# Mutating a minibinder against a bacterial GIY-YIG protein

The target is a bacterial protein containing a GIY-YIG domain. Its binding site spans a short strand, neighbouring helices and their connecting loops, and is rich in arginine and lysine.

Target sequence: MAMSSEGKTSYFYVLHCRDGTLYAGYTTNLERRLKEHNTGIGAKYTRLKKRRPLRMIYAEAHPSRSAATKAEAAFKKRTRSQKNTFLIEQGIKIPFEKQKTCIIREEPIKDDQHAEKL

Starting binder, 74 residues: QDEPFFEALGVQPDSPEEEREYRAIFREIRRILREAKAKGLSLKETAALLEKLGGFYIEKSIVAALLAIVDAEQ

Backbone model:
């Protein structure tokens, strides 16, 4: 059986949870993964009732899993304040509850100089 | 093994982290399904229990498939 991998994009993504917390993850299919999170089969963290419904507010398209997971790890290392600043620089509205759509970047805006330094 | 759960739910992990998360979720689903079976719940009641206890919103046809898998694990 041939399962096509052509055109698969590696995404780092960020969810805004109902309780105001953020969840970062990796996927090759944003719509599928968001549905899994909202139906309780995505992750332990996002399964909690107080965290649903979730909205995907940000994603980055990367050419490989390694690149996407590196971006995910870099985001996870940030403090909440630094995560907020990064997302605002990408065009995410404040408060995050006002962000109605997912902003998808192929190359993040680099206003946060030396984003990989902590 | 959890392969039948992956098939029934139509999910595939994209990373080892996702795989660990799916398997943890499958353990919770199994626990609730065994409780529902022990209580003699109908399919509709079992789906409701999954929602109430686990926050799992799973279609009844898929719940039926998962119950069959759990029964086969006996």
């Amino acid at each position: 059986m041939a399962m096509s991998s052509e055109g698969k994009t590696s995404y780092f993504y960020v969810l805004h949870c109902r309780d105001g917390t953020l969840y970062a993850g990796y996927t090759t299919n944003l719509e599928r993964r968001l549905k899994e999170h909202n139906t309780g089969i995505g992750a332990k963290y996002t399964r909690l009732k107080k965290r649903r419904p979730l909205r995907m507010i940000y994603a980055e398209a990367h050419p490989s899993r390694s690149a996407a997971t590196k971006a995910e790890a870099a985001f996870k290392k940030r403090t909440r304040s630094q995560k907020n600043t990064f997302l605002i620089e990408q065009g995410i509205k404040i408060p995050f509850e006002k962000q109605k759509t997912c902003i998808i970047r192929e190359e993040p805006i680099k206003d946060d100089q030396h984003a990989e330094k902590l | 093994q959890d392969e039948p759960f992956f098939e029934a739910l139509g999910v595939q992990p994209d990373s080892p982290e996702e795989e660990r998360e799916y398997r943890a979720i499958f353990r919770e689903i199994r626990r609730i399904l065994r409780e529902a079976k022990a209580k003699g719940l109908s399919l509709k009641e079992t789906a409701a229990l999954l929602e109430k206890l686990g926050g799992f919103y799973i279609e009844k046809s898929i719940v039926a498939a998962l119950l069959a898998i759990v029964d086969a694990e006996q």

All structures and binding outcomes here come from computation, not measurement. Each variant is built from, and compared with, the best design so far, called the template. Mutated residues always belong to the binder.

## Glu17→Trp

Predicted affinity after Glu17→Trp stands below that of the template. In the binder's second helix, Glu17 forms a salt bridge with target Lys76 while lying near the like-charged Glu72. The tryptophan variant cannot be placed reliably on the target, so the cause is uncertain, though bulk may contribute.

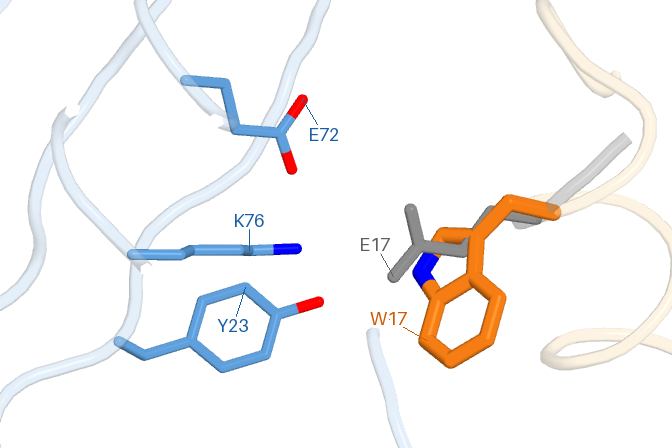
Glu17→Trp laid onto the template's pose, with the old side chain gray, the new one orange, and target Tyr23, Glu72 and Lys76 blue. The close-ups each come from a single predicted structure, whose polar contacts are dashed; the text goes by what most predictions agree on, which may be fewer bonds.

## Ala24→Glu

Ala24→Glu makes no appreciable difference to predicted binding. Ala24, in the second helix, has no lasting target contact, and glutamate only grazes target Lys44. The opposite charges apparently meet too loosely to matter.

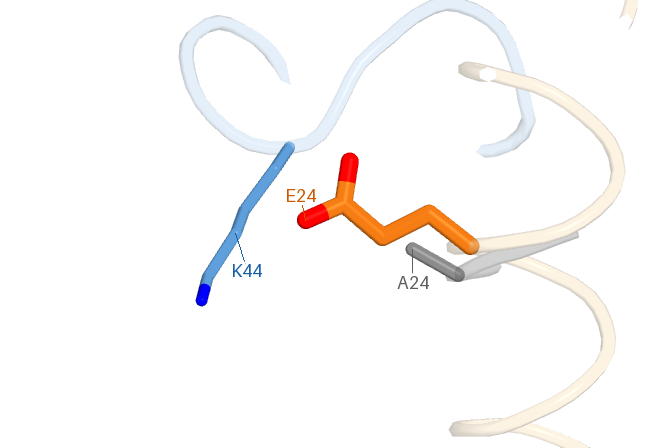
Ala24→Glu beside target Lys44.

## Tyr57→Ala

With Tyr57→Ala, the modelled complex stays about as strong as before. This loop tyrosine packs against target Thr39 and Arg52 and makes a backbone-to-backbone hydrogen bond with Thr39. Alanine loses the Arg52 packing, and some contacts with target Arg33 and Arg47 lapse elsewhere. Both Thr39 interactions survive, suggesting that the main chain matters more than the ring.

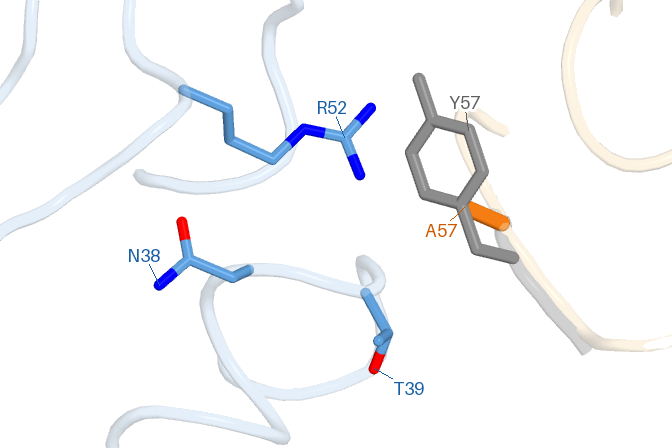
Tyr57→Ala with target Asn38, Thr39 and Arg52.

## Ser15→Asp and Phe56→Tyr

Together, Ser15→Asp and Phe56→Tyr hurt predicted binding. Both lie in loops: Ser15 brushes target Arg65, while Phe56 packs against target Gly40 and Arg47. The variant adds a charge at one site and a hydroxyl at the other, but it has no dependable pose, and the two effects cannot be separated.

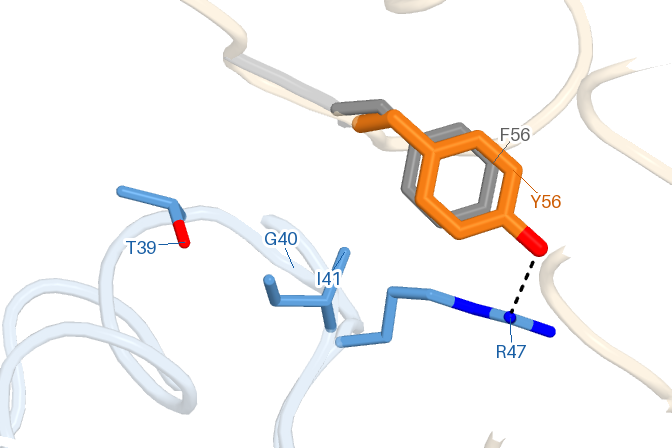
Phe56→Tyr with target Thr39, Gly40, Ile41 and Arg47.

## Ile25→Ala

For Ile25→Ala, the model expects binding to rise. Ile25, in the second helix, packs against the target loop of Ile41, Gly42 and Ala43, whereas alanine just reaches target Arg47. Binder Gly54 loses its backbone hydrogen bond to Arg47, but binder Phe56 gains packing on Ile41. The smaller side chain may let the target loop settle against the aromatic ring. This variant becomes the template.

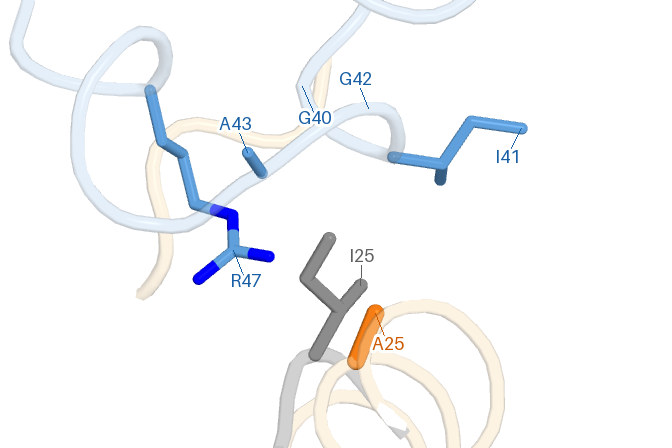
Ile25→Ala with target Gly40 to Ala43 and Arg47.

## Glu18→Trp and Gly55→Asp

Against the template, Glu18→Trp with Gly55→Asp is predicted to be far weaker. Glu18, in the second helix, forms salt bridges with target Arg32 and Arg33, and the backbone of loop residue Gly55 hydrogen-bonds to target Arg52. No convincing arrangement emerges for the variant. Crowding by tryptophan or lost glycine flexibility could each be responsible.

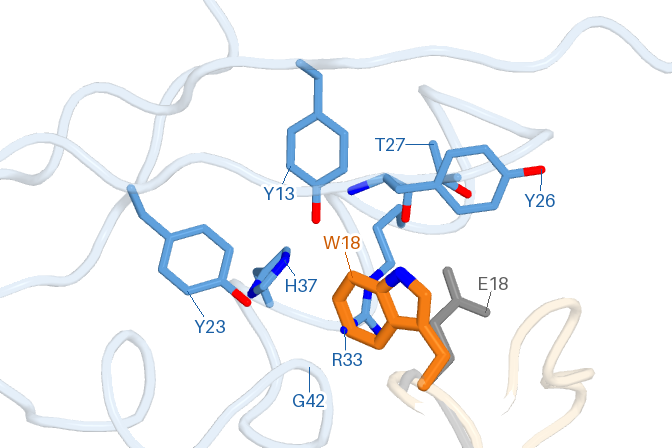
Glu18→Trp laid onto the template's pose, near target Tyr26, Thr27, Arg33 and His37.

## Glu51→Arg

Computed affinity after Glu51→Arg stands level with that of the template. Neither side chain at this third-helix position keeps contact with the target, which probably explains why a charge reversal is tolerated.

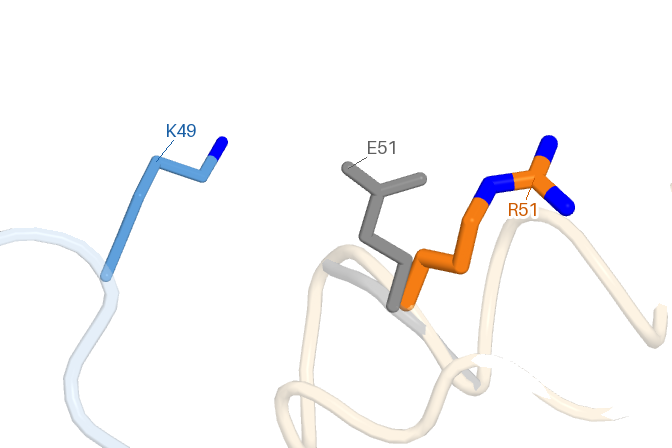
Glu51→Arg with target Lys49.

## Glu17→Ala

Glu17→Ala has little consequence for predicted complex formation. In the current template, Glu17 no longer has a regular target partner, and alanine finds none. The acidic group appears dispensable.

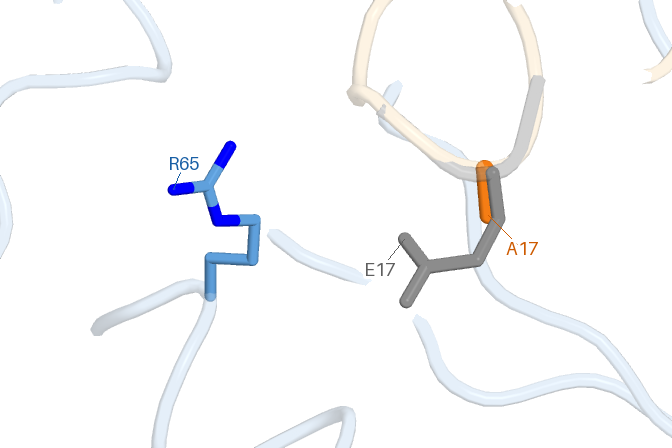
Glu17→Ala with target Arg65.

## Glu18→Gln

Owing to Glu18→Gln, the modelled complex strengthens. Glutamine gives up the salt bridges with target Arg32 and Arg33, but still packs on Arg33 and hydrogen-bonds to the backbone of target Tyr26. Unlike a carboxylate, its amide can donate a hydrogen bond, which may suit the edge of this strand.

Elsewhere, binder Gln12 engages Arg32 and binder Val11 packs on target Ile41, while binder Glu21 loses its packing on target Ala43 and binder Tyr22 its hydrogen bond to Arg32. Gln18 joins Ala25 in the template.

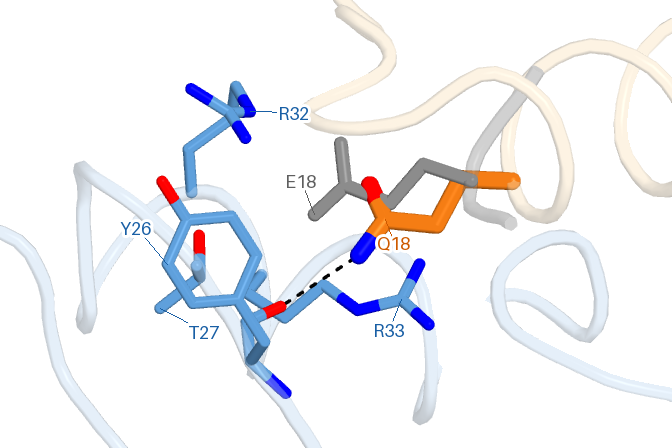
Glu18→Gln with target Tyr26, Thr27, Arg32 and Arg33.

## Glu17→Asp

The Glu17→Asp change is neutral for predicted binding. Glu17 now forms a salt bridge with target Arg65, which the shorter aspartate does not maintain. A surface ion pair competes with water and may contribute little.

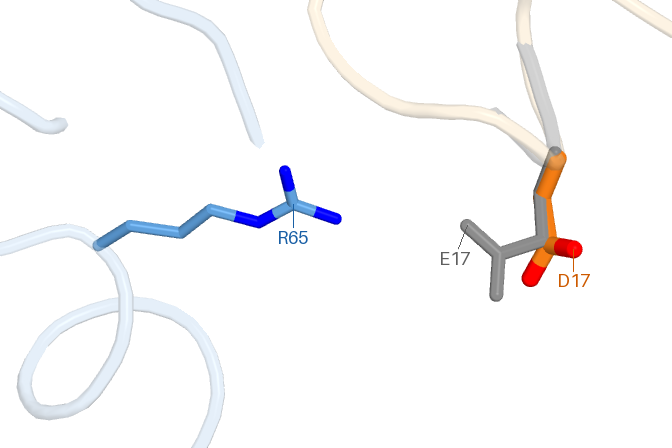
Glu17→Asp with target Arg65.

## Gln12→Lys

For Gln12→Lys, the model expects binding to hold. Both residues at this loop position pack on target Arg32 and hydrogen-bond through their backbone to Arg32 and Glu36. These interactions seem to need only the main chain and a side chain of similar reach.

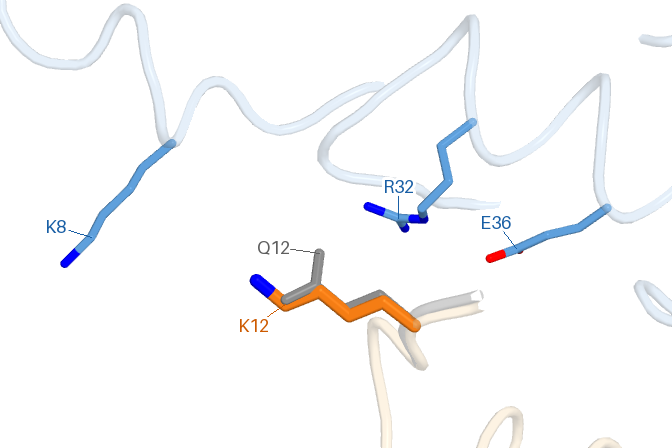
Gln12→Lys with target Lys8, Arg32 and Glu36.

## Gly55→Lys

Compared with the template, Gly55→Lys gives a weaker predicted complex. The loop's backbone hydrogen bond to target Arg52 is replaced by lysine packing on target Arg47. Glycine may permit a backbone shape that lysine disfavors, and the added positive charge is a poor match for these arginines.

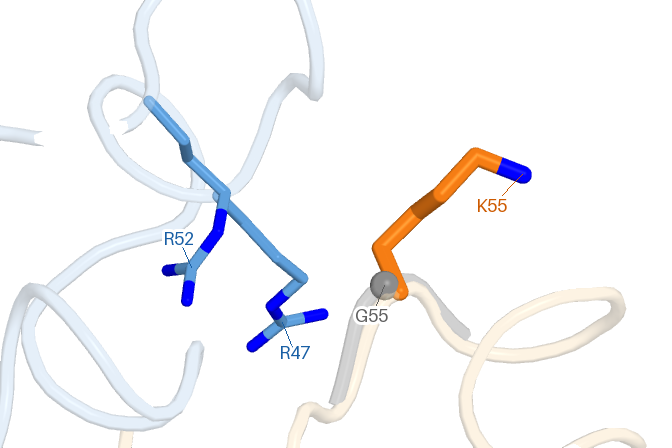
Gly55→Lys with target Arg47 and Arg52.

## Asp14→Glu and Tyr22→Phe

Predicted affinity after Asp14→Glu and Tyr22→Phe stands above that of the template. At loop position 14, glutamate retains the hydrogen bonds to target Thr27 and Thr28 and the salt bridge with Arg32. It loses packing on Thr28 but adds a hydrogen bond from its backbone to target Arg65.

In the second helix, Phe22 still packs on target Glu36 and Ile41, but lacks tyrosine's hydrogen bonds to Arg33 and Glu36 and its contact with Gly42. Binder Glu21 regains target Ala43, while binder Val11 leaves Ile41 and the backbone of binder Gln12 releases Arg32. Neither mutation can be credited alone, and both enter the template.

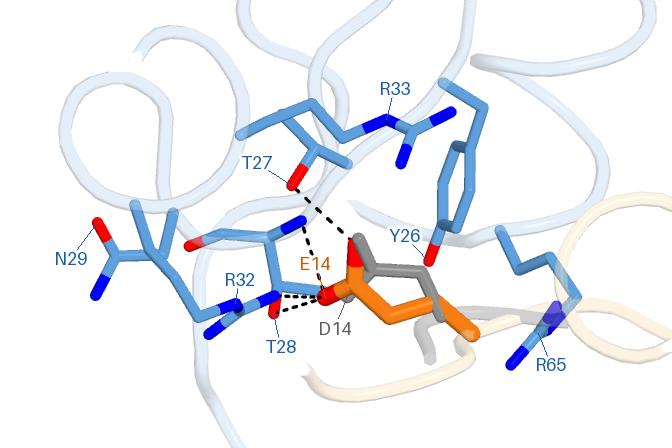
Asp14→Glu with target Tyr26, Thr27, Thr28, Arg32 and Arg65.

## Phe26→Gln

Phe26→Gln brings a loss in predicted binding. This second-helix phenylalanine only skims target Ile41. Glutamine makes no persistent contact, although binder Phe22 gains packing on target Gly42. Such small contact changes hardly explain the result; the ring may support the binder's own fold.

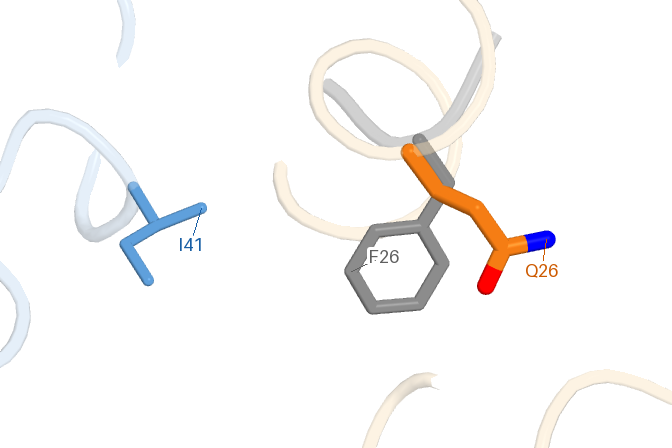
Binder Phe26→Gln beside target Ile41.

## Ala25→Trp

Owing to Ala25→Trp, the modelled complex weakens greatly. Alanine lightly touches target Ile41 and Arg47, whereas tryptophan packs on both, and on Gly42 and Ala43. Binder Gly54 recovers its hydrogen bond to Arg47, but binder Gln18 loses target Tyr26 and Arg33, and binder Glu21 loses Ala43. As with isoleucine, more local contact accompanies a poorer outcome, suggesting that bulk here props the helix away from the target.

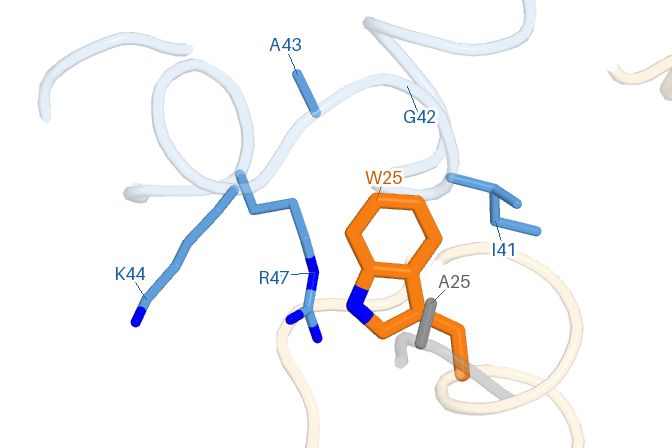
Ala25→Trp with target Ile41 to Lys44 and Arg47.

## Phe56→His

The Phe56→His change severely hurts predicted binding. Phenylalanine packs against target Gly40, Ile41 and Arg47, while histidine offers only a hydrogen bond to the Gly40 backbone. Binder Gly55 gains a hydrogen bond to target Arg52, and binder Glu21 loses one to the target Lys44 backbone. A smaller, polar ring seems unable to replace the nonpolar packing.

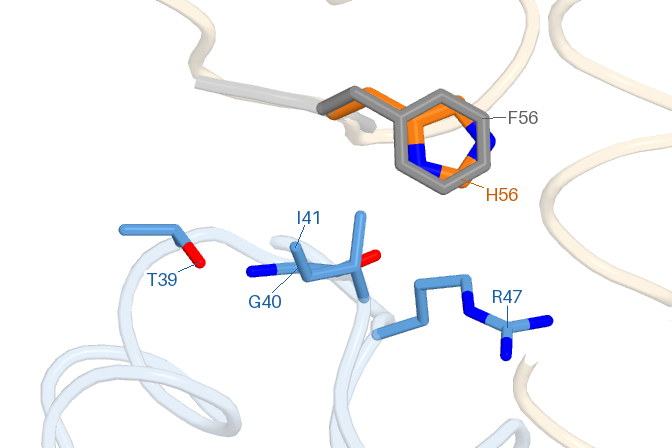
Phe56→His with target Thr39, Gly40, Ile41 and Arg47.

## Gly54→Arg

For Gly54→Arg, the model expects binding to fall sharply. Gly54, at the end of the third helix, has only slight contact with target Arg47. Arginine packs on that residue and hydrogen-bonds to the target Gly40 backbone, and binder Gly55 gains a bond to target Arg52. However, two positive charges now lie close together, and repulsion or lost flexibility probably outweighs the new contacts.

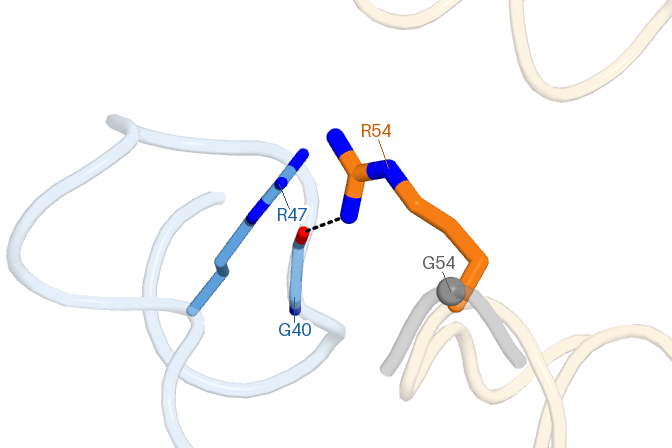
Gly54→Arg with target Gly40 and Arg47.

## Phe56→Gln

Relative to the template, Phe56→Gln is far weaker in the prediction. Firm packing on target Gly40, Ile41 and Arg47 gives way to glancing contacts with these residues and Thr39. The bond between binder Gly55 and target Arg52 again appears without rescuing the variant. Like histidine, glutamine points to a need for a broad nonpolar surface here.

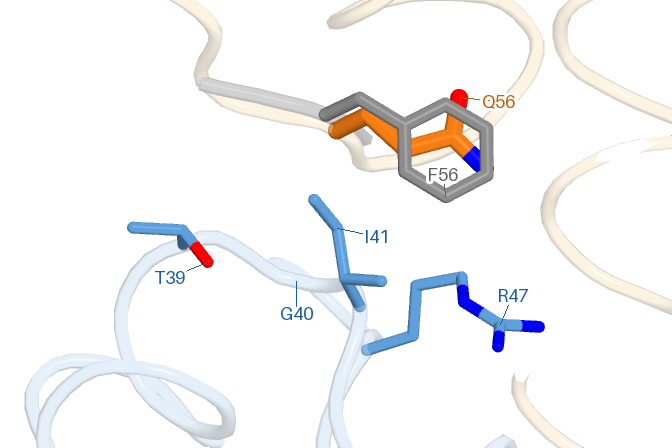
Phe56→Gln with target Thr39, Gly40, Ile41 and Arg47.

## Glu14→Phe

Computed affinity after Glu14→Phe stands far below that of the template. Glu14 packs on target Tyr26 and Thr27, hydrogen-bonds to Thr27 and Thr28, and pairs with Arg32. The variant's position on the target is unresolved, but a phenyl ring cannot supply the carboxylate's polar interactions, a likely cause of the loss.

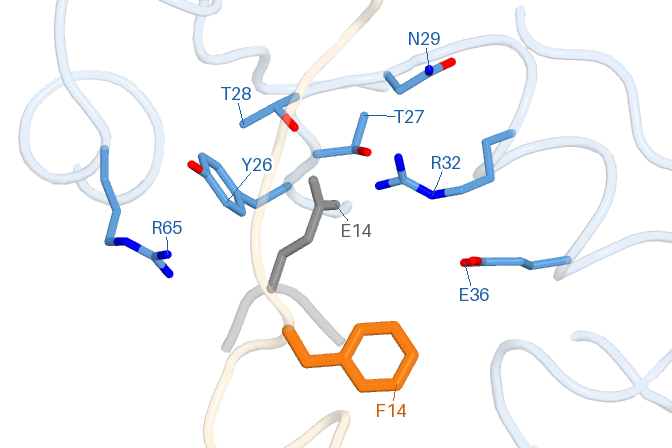
Glu14→Phe laid onto the template's pose, with target Tyr26 to Asn29, Arg32 and Arg65.

## The final design and what the target favors

The best design carries Asp14→Glu, Glu18→Gln, Tyr22→Phe and Ile25→Ala. It is predicted to bind far better than the starting binder, and its interface is modelled with confidence.

Final sequence: QDEPFFEALGVQPESPEQEREFRAAFREIRRILREAKAKGLSLKETAALLEKLGGFYIEKSIVAALLAIVDAEQ

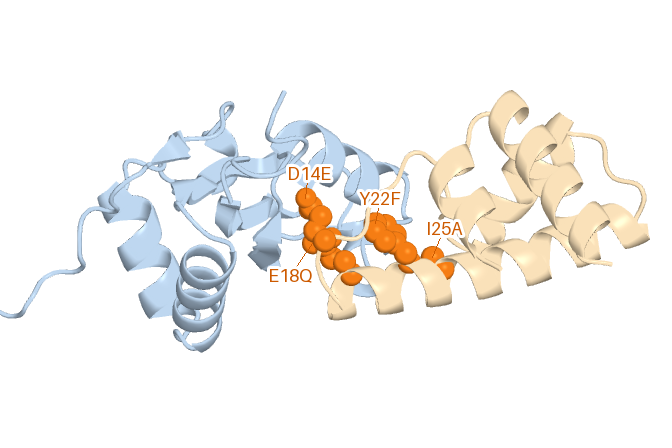
The final complex, with the target pale blue, the binder pale orange and side chains that differ from the start as orange spheres.

The predictions favor a polar anchor paired with a nonpolar patch. The anchor is an acidic side chain at binder position 14, engaging target Thr27, Thr28 and Arg32, with glutamine at position 18 bonding to the target Tyr26 backbone. The patch surrounds target Ile41, where binder Leu9, Phe22, Phe56 and Ile58 gather. Here the predictions favor phenylalanine at binder positions 56 and 26, and a small residue at 25.

Binder positions 12 and 57 appear to work largely through their backbones, and positions 17, 24 and 51 accept some substitutions with little predicted effect. The predictions disfavor bulk at binder position 25, tryptophan at 17, phenylalanine at 14 and polar replacements at 26 or 56. They also favor keeping binder Gly54 and Gly55 over placing positive side chains beside target Arg47.